Side-chain swaps in a nanobody against Pyrobaculum aerophilum acylphosphatase

Target, acylphosphatase: MEMARAHVFIRGKVQGVFFRQSMKEVAMRNGVKGWVRNRSDGKTVEAVLEGPRDAVMKVLEWARIGPPGARVEDIEVQWEEYKGEFKDFKILPTV

Starting nanobody, numbered sequentially along its chain: QVQLVESGGGLVQAGGSLRLSCAASGFTNDRYFLRWYRQAPGKEREWVAAIYIPDGFIYYADSVKGRFTISRDNAKNTVYLQMNSLKPEDTAVYYCNVKYLIDFFEVEDYWGQGTQVTVSA

Modelled complex:
Amino acid sequence: MEMARAHVFIRGKVQGVFFRQSMKEVAMRNGVKGWVRNRSDGKTVEAVLEGPRDAVMKVLEWARIGPPGARVEDIEVQWEEYKGEFKDFKILPTV
Amino acid sequence: QVQLVESGGGLVQAGGSLRLSCAASGFTNDRYFLRWYRQAPGKEREWVAAIYIPDGFIYYADSVKGRFTISRDNAKNTVYLQMNSLKPEDTAVYYCNVKYLIDFFEVEDYWGQGTQVTVSA
């Protein structure tokens, strides 16, 4: 089982559309750990996803479209070395 | 060729029920959002309910939560919208929409022709 870590920036009409809560649900259903937060620019959702590579990919595929109220215009994925550092999936404060 | 066929619309009295169907075919992607939208005369089109296939994540607009239920029949590639406790303000043309990835960077968006729902007082 290949484990993966992705650092993700999702840009567009992605804040105020239930994106973070929806991503947490999707991540938890797929056994993906990490966090999600808004960026203070008003247009970016940032996340770190850790888990089996295929599970991380399922979360990313969902995130490319997002919940019904969202309009995802761009998604940047930075693959990183797996650390196994998370026990759950959390929504973090806006930065 | 992608095809979306809505059915099940009609005239119903307030408090009644209808079940809409959307039969989807002609695309090879097995992961997609299927969404119901509605448009009342003189109003903007608004989303109503959505399901992410095959995972089954379901979303409802606040105006229909508790009254509408989205479901699917995998064997028929059909998604249903069960509409209960209908109100005159639910009167609209209801559209089926499918949205999926061609690849990670390119998204496709398809619409049906719509089915009329009329709820009389």
């Amino acid at each position: 089982m290949e484990m993966a870590r992705a650092h993700v920036f999702i840009r567009g009409k992605v804040q105020g559309v239930f994106f973070r809560q929806s991503m947490k649900e999707v991540a938890m259903r797929n056994g993906v750990k990490g966090w999600v937060r808004n960026r203070s620019d008003g247009k970016t959702v940032e996340a770190v996803l850790e888990g089996p590579r295929d599970a991380v990919m399922k979360v990313l595929e969902w995130a490319r479209i997002g919940p019904p109220g969202a309009r995802v215009e761009d998604i940047e994925v930075q693959w990183e070395e797996y650390k196994g550092e998370f026990k759950d999936f959390k929504i973090l404060p806006t930065v | 060729q992608v095809q979306l066929v809505e059915s099940g619309g009609g005239l119903v009295q307030a408090g009644g029920s209808l079940r809409l169907s959307c039969a989807a075919s002609g695309f090879t992607n097995d992961r997609y959002f299927l969404r119901w939208y509605r448009q009342a005369p003189g109003k903007e089109r608004e989303w109503v309910a959505a399901i992410y296939i095959p995972d089954g994540f379901i979303y409802y607009a606040d105006s229909v939560k508790g009254r509408f239920t989205i479901s699917r029949d995998n064997a028929k590639n059909t998604v249903y919208l069960q509409m209960n406790s209908l109100k005159p303000e639910d009167t609209a043309v209801y559209y089926c929409n499918v949205k999926y990835l061609i690849d990670f960077f390119e998204v496709e968006d398809y619409w049906g022709q719509g089915t009329q729902v009329t709820v009389s007082a």

All structures and binding effects here were computed rather than measured, so experiments might tell a different story.

Design 1. Arg35Trp, in CDR1, was predicted to destabilize the complex. Arg35 had only grazed the target's Pro68, whereas tryptophan rested against it. Aromatic rings often pair well with proline, so the contacts did not explain the loss. The starting nanobody remained the template, the best design so far and the base for the next swap.

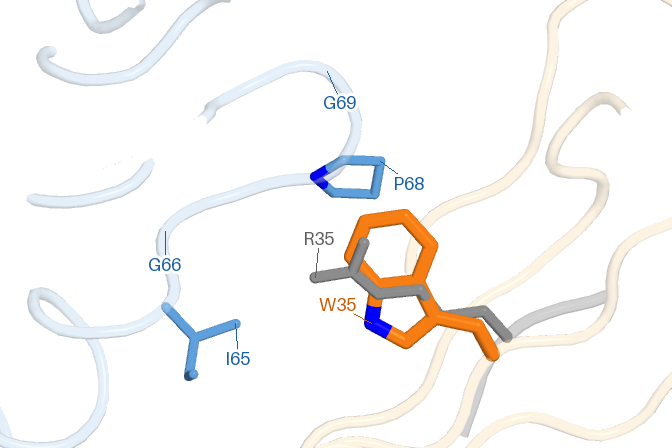
Arg35Trp, with the old side chain in gray, the new one in orange and target residues Ile65, Gly66, Pro68 and Gly69 in blue. Dashes in these pictures mark polar contacts in a single prediction; a bond that most other predictions lack is treated as absent in the text.

Design 2. With Phe57Asp in CDR2, predicted binding was much weaker. Phe57 had lain across Glu25, Val26 and Arg29 on a target helix, and the variant could not be placed reliably. Aspartate probably offered too little nonpolar surface for Val26 while bringing a negative charge near Glu25.

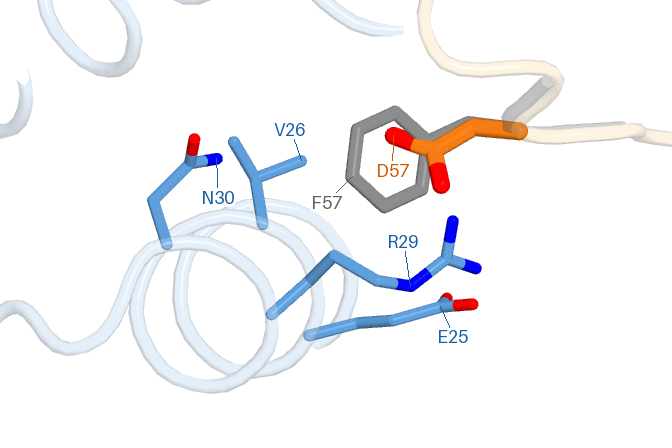
Phe57Asp, laid onto the earlier design's pose, with target residues Glu25, Val26, Arg29 and Asn30.

Design 3. Phe57Ile was predicted to stabilize the complex. Isoleucine covered the same three target residues as the ring, suggesting that this spot needed hydrophobic surface but not an aromatic group. The smaller side chain may also have let CDR2 settle differently, since the binder's Asp55 gained a hydrogen bond to the target's Asn30, and its Tyr52 gained one to the backbone of the target's Trp62. This design became the template.

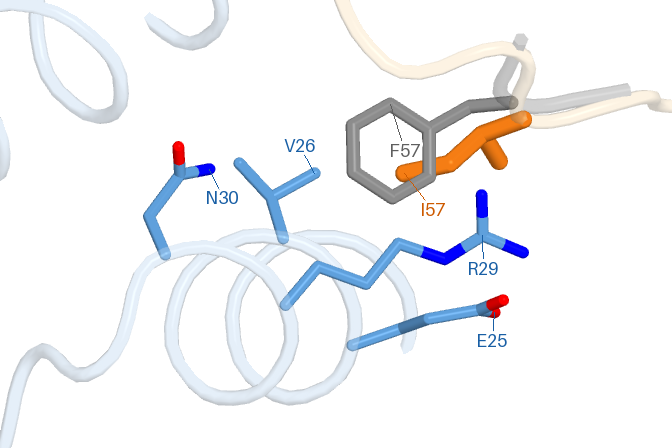
Phe57Ile beside target residues Glu25, Val26, Arg29 and Asn30.

Design 4. The predicted effect of Tyr59Phe, also in CDR2, was strongly negative. Tyr59 had hydrogen-bonded to the target's Trp62 and leaned on Pro67 and Pro68 in the loop beyond it. Phenylalanine touched Ser22 and Pro68 but lost both the bond and Pro67. Because the two side chains differ only by a hydroxyl, that group probably anchored the ring.

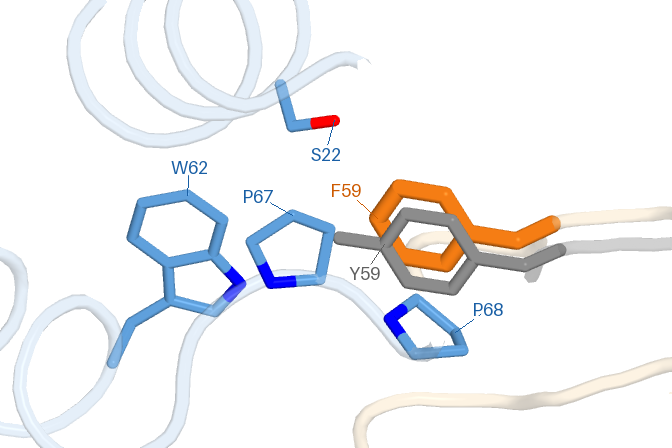
Tyr59Phe among target residues Ser22, Trp62, Pro67 and Pro68.

Design 5. Tyr59Lys was predicted to destabilize the complex severely, and its binding position was left uncertain. A flexible, charged chain was presumably a poor replacement for a flat ring that both covered the target's prolines and held a hydroxyl toward Trp62.

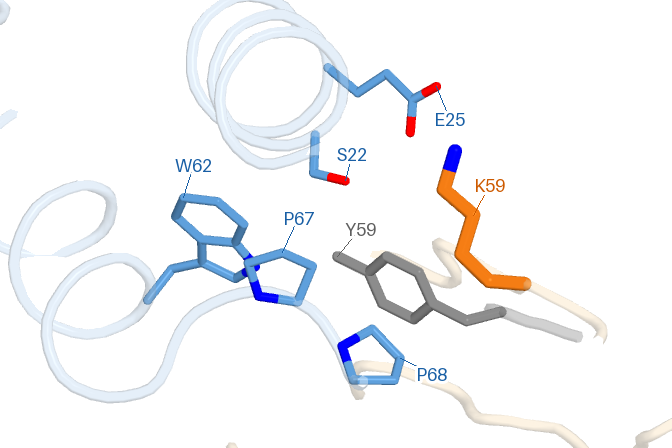
Tyr59Lys with target residues Ser22, Glu25, Trp62, Pro67 and Pro68.

Design 6. Predicted binding was stronger with Leu101Val in CDR3. Leucine had touched the target's Glu61 and Arg64, while valine sat against Arg64 and Ile65. The shorter, branched side chain may have fitted more snugly against this helix. The gain came even though the binder's Arg31 gave up its salt bridge to Glu61 and lay against the target's Lys58. Val101 joined Ile57 in the template.

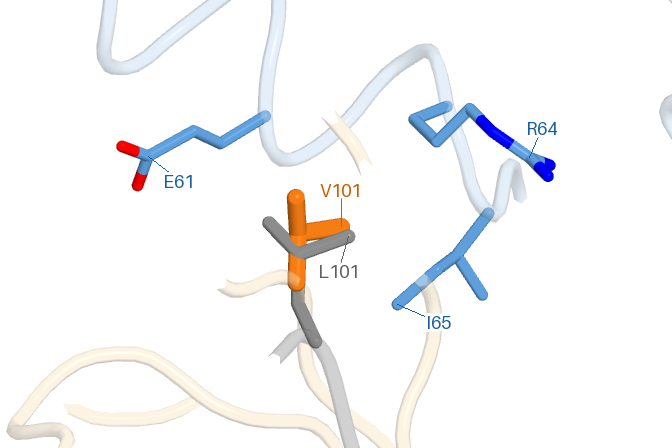
Leu101Val facing target residues Glu61, Arg64 and Ile65.

Design 7. Arg31Asp, in CDR1, had a large negative predicted effect. Arg31 had lain against the target's Lys58, so reversing its charge could in principle have turned repulsion into attraction. Instead, no dependable arrangement of the complex emerged. Aspartate may have been too short to replace arginine's contact, or may have been repelled by the target's nearby Glu61.

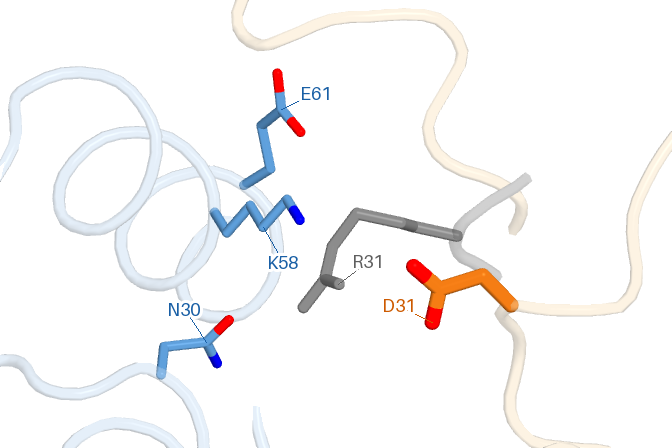
Arg31Asp near target residues Asn30, Lys58 and Glu61.

Design 8. Asp55Thr, in CDR2, made predicted binding far weaker. Asp55 had formed a backbone hydrogen bond with the target's Arg29 and another hydrogen bond with Asn30. Threonine kept the first and nestled against Arg29, but lost the second. The missing link to Asn30 was a plausible cause, although contacts also shifted around the binder's Arg31 and CDR3.

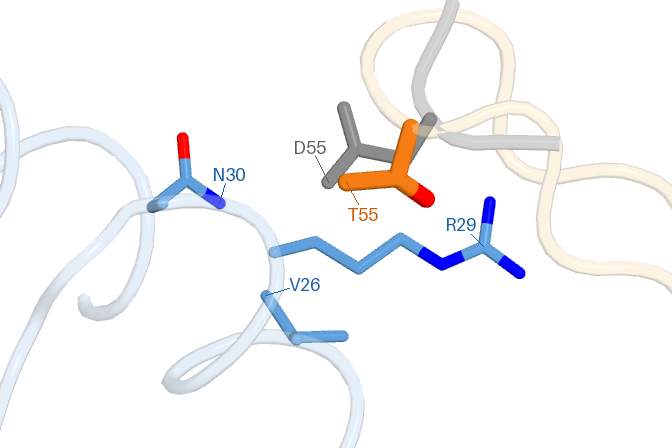
Asp55Thr beside target residues Val26, Arg29 and Asn30.

Design 9. Tyr100Glu, in CDR3, was predicted to be highly destabilizing. Tyr100 had only brushed the target's Ile65, and glutamate made no lasting contact with the target. So small a change in contacts did not account for the result. The tyrosine may have helped CDR3 hold its shape.

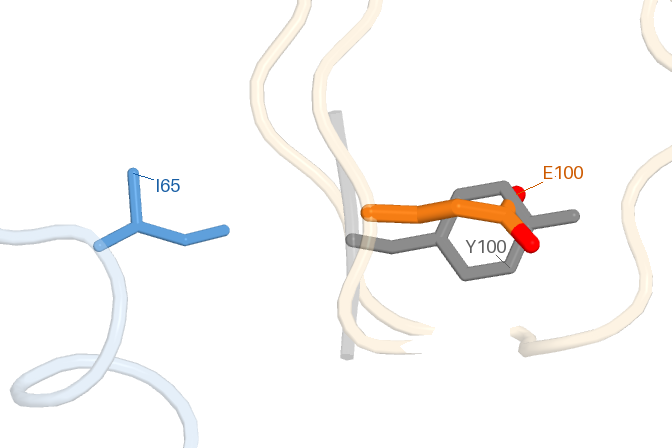
Tyr100Glu with the target's Ile65.

Design 10. Phe105Arg, further along CDR3, left predicted binding essentially unchanged. Arginine lost the ring's close contact with the target's Leu60 and Arg64 but preserved the backbone hydrogen bond to Arg64. Meanwhile, the binder's Phe104 picked up contacts with Leu60 and Ile75 and its own backbone bond to Arg64, which may have compensated. The template kept Phe105.

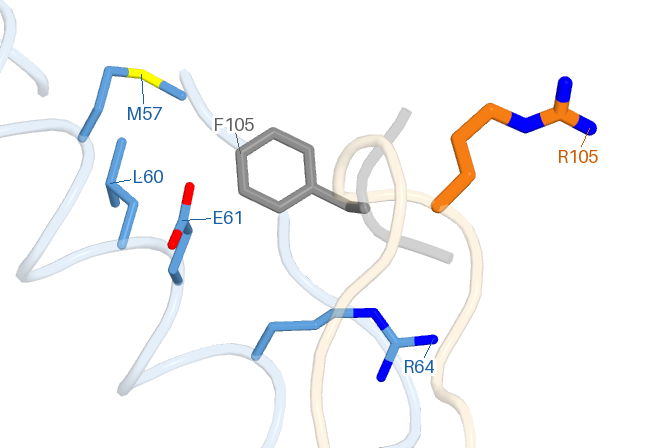
Phe105Arg near target residues Met57, Leu60, Glu61 and Arg64.

Design 11. For Phe33Tyr in CDR1, the predicted effect was sharply negative. Like phenylalanine, tyrosine covered the target's Trp62, Ile65 and Gly66, and it added hydrogen bonds to Trp62 and the Gly66 backbone. However, the binder's Tyr59 lost its own bond to Trp62, and Phe105 lost its nonpolar contacts. The new hydroxyl seemed to compete with Tyr59 for the same partner, a reminder that a new hydrogen bond can come at the expense of an existing one.

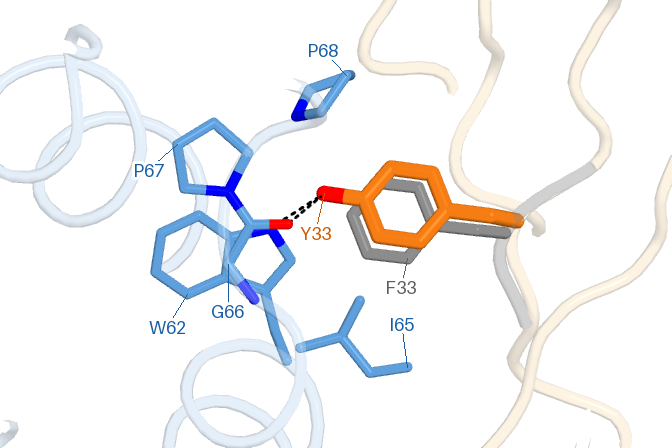
Phe33Tyr against target residues Trp62, Ile65, Gly66, Pro67 and Pro68.

Design 12. Lys99Ile, in CDR3, was predicted to be about neutral. Both side chains rested on the target's Ile65, which suggested that lysine contributed through its hydrocarbon stem more than its charge. The binder's Phe105 again drew away from the target's Leu60 and Arg64, with no evident net cost. Lys99 stayed in the template.

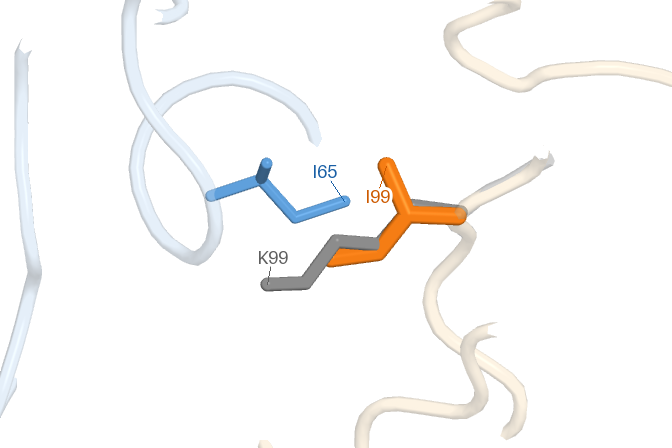
Lys99Ile next to the target's Ile65.

Design 13. Arg31Lys was predicted to destabilize the complex greatly. Lysine left the target's Lys58 and formed a salt bridge with Glu61, which taken alone looked favorable. At the same time, the binder's Val101 and Phe105 lost side-chain contact with the target's Arg64, while Phe104 gained contacts. That rearrangement may have contributed, but the cause was not clear.

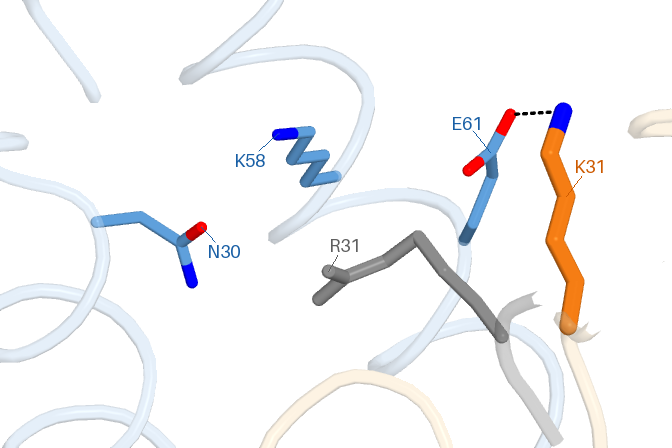
Arg31Lys with target residues Asn30, Lys58 and Glu61.

Design 14. Predicted binding became much weaker with Tyr59His. In this template, Tyr59 had touched the target's Ser22, Pro67 and Pro68 while bonding to Trp62. Histidine stayed on Pro68 but hydrogen-bonded to Ser22 instead, letting go of Trp62 and Pro67. Taken with the phenylalanine and lysine swaps, this suggested that the position needed both tyrosine's ring and the reach of its hydroxyl.

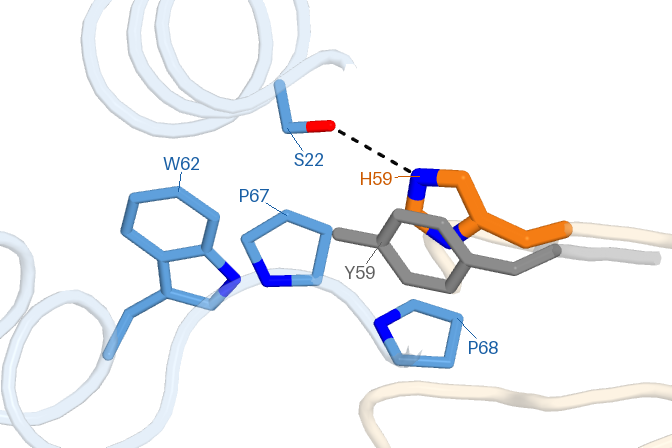
Tyr59His among target residues Ser22, Trp62, Pro67 and Pro68.

Design 15. Phe33Val had a strongly negative predicted effect, and the modelled complex lacked a trustworthy binding mode. Valine was probably too small to span the target's Trp62, Ile65 and Gly66 as the ring had. Since tyrosine had also fared badly, this site appeared to call for a large side chain without a polar tip.

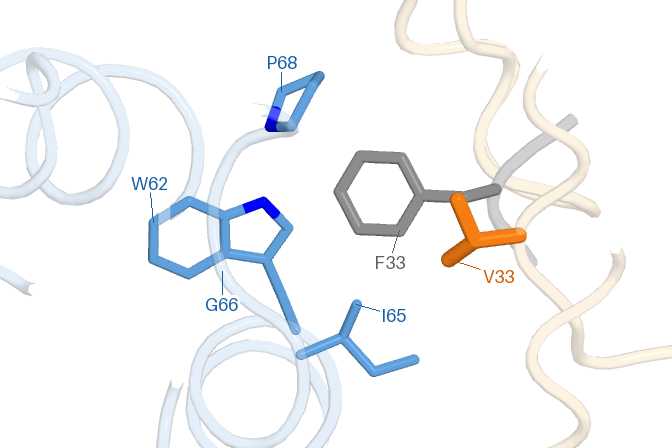
Phe33Val facing target residues Trp62, Ile65, Gly66 and Pro68.

Design 16. The predicted effect of Asp55Tyr was positive. Tyrosine retained aspartate's hydrogen bonds to the target's Arg29 and Asn30 and also lay against both residues, while the binder's Ile57 released Arg29. The binder's Arg31 regained its salt bridge to the target's Glu61. Unlike threonine, tyrosine added contact without sacrificing the Asn30 bond, which may explain their opposite outcomes. A negative charge was apparently unnecessary here. This design became the template.

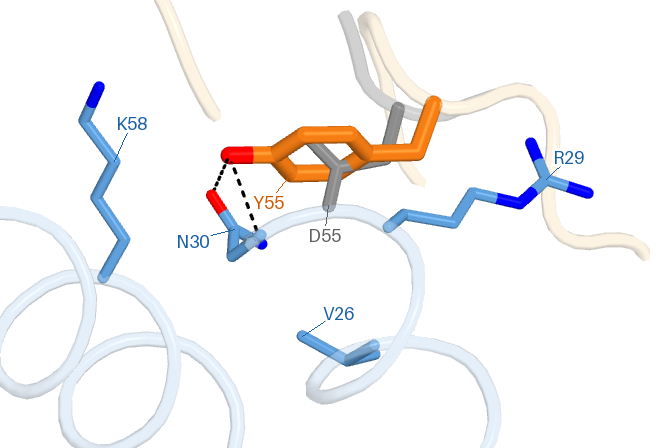
Asp55Tyr with target residues Val26, Arg29, Asn30 and Lys58.

Design 17. Val101Leu, which restored the original CDR3 residue, was predicted to destabilize the complex. Both side chains now touched the target's Glu61, Arg64 and Ile65, and the binder's Phe104 even gained contacts, so the contacts alone gave no explanation. Valine had nevertheless been favored in two backgrounds, pointing to a preference for its compact shape. Val101 was kept.

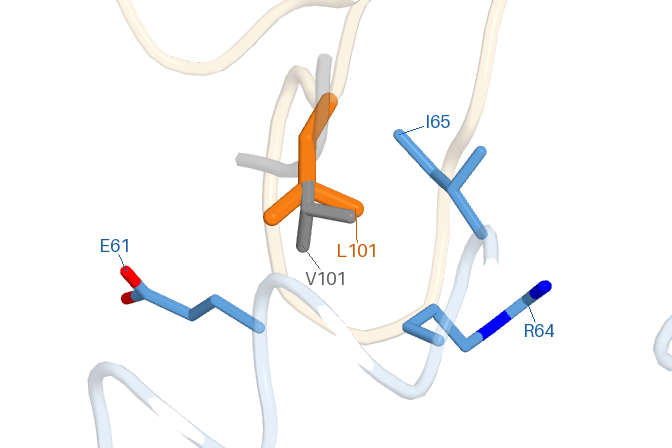
Val101Leu facing target residues Glu61, Arg64 and Ile65.

Design 18. Arg31Lys, this time on the template carrying Tyr55, gave weaker predicted binding. Lysine matched arginine's contact with the target's Lys58 and its salt bridge to Glu61, leaving no obvious lost interaction to blame. Arginine's broad guanidinium group may simply have fitted better between the two, as a positive charge alone had twice fallen short.

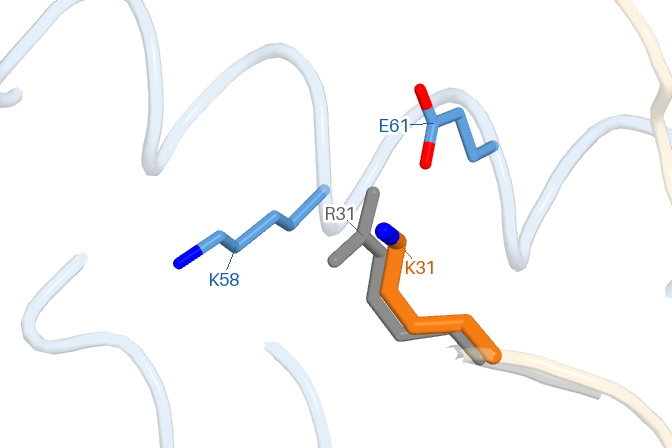
Arg31Lys near target residues Lys58 and Glu61.

The best design overall was design 16, which combined Phe57Ile, Leu101Val and Asp55Tyr. Its predicted binding was much stronger than that of the starting nanobody, and its interface was modelled with confidence.

Final nanobody: QVQLVESGGGLVQAGGSLRLSCAASGFTNDRYFLRWYRQAPGKEREWVAAIYIPYGIIYYADSVKGRFTISRDNAKNTVYLQMNSLKPEDTAVYYCNVKYVIDFFEVEDYWGQGTQVTVSA

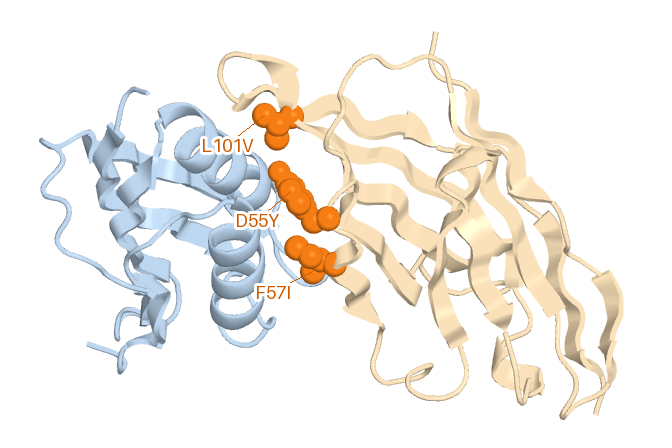
The whole final complex, with the target in pale blue, the binder in pale orange and the side chains changed from the start as orange spheres.

The predictions favored a binder that covered two target helices and the loop from Gly66 to Gly69. At the heart of this site, the target's Trp62, Ile65 and Gly66 were best served by phenylalanine at binder position 33, with tyrosine at 59 bonding to Trp62 and covering the two prolines. The binder's Trp47 and Tyr52 added contact with Pro68 and Trp62, respectively, but were never varied.

Along the target helix from Glu25 to Asn30, the predictions preferred a branched hydrophobic residue, isoleucine, at binder position 57, and tyrosine at 55 to lie against Arg29 and Asn30 while bonding to both. On the other helix, they favored arginine at binder position 31, beside Lys58 and Glu61, and compact valine at 101, against Arg64 and Ile65. Binder positions 99 and 105 were more forgiving, each tolerating a swap that preserved its contact with Ile65 or its backbone bond to Arg64.

The modelled results argued against aspartate at binder positions 31 and 57, glutamate at 100, lysine at 31 and tryptophan at 35. They also discouraged shrinking the side chain at 33, giving up the bond to the target's Asn30, and, most consistently, removing or competing with the hydrogen bond between the binder's Tyr59 and the target's Trp62.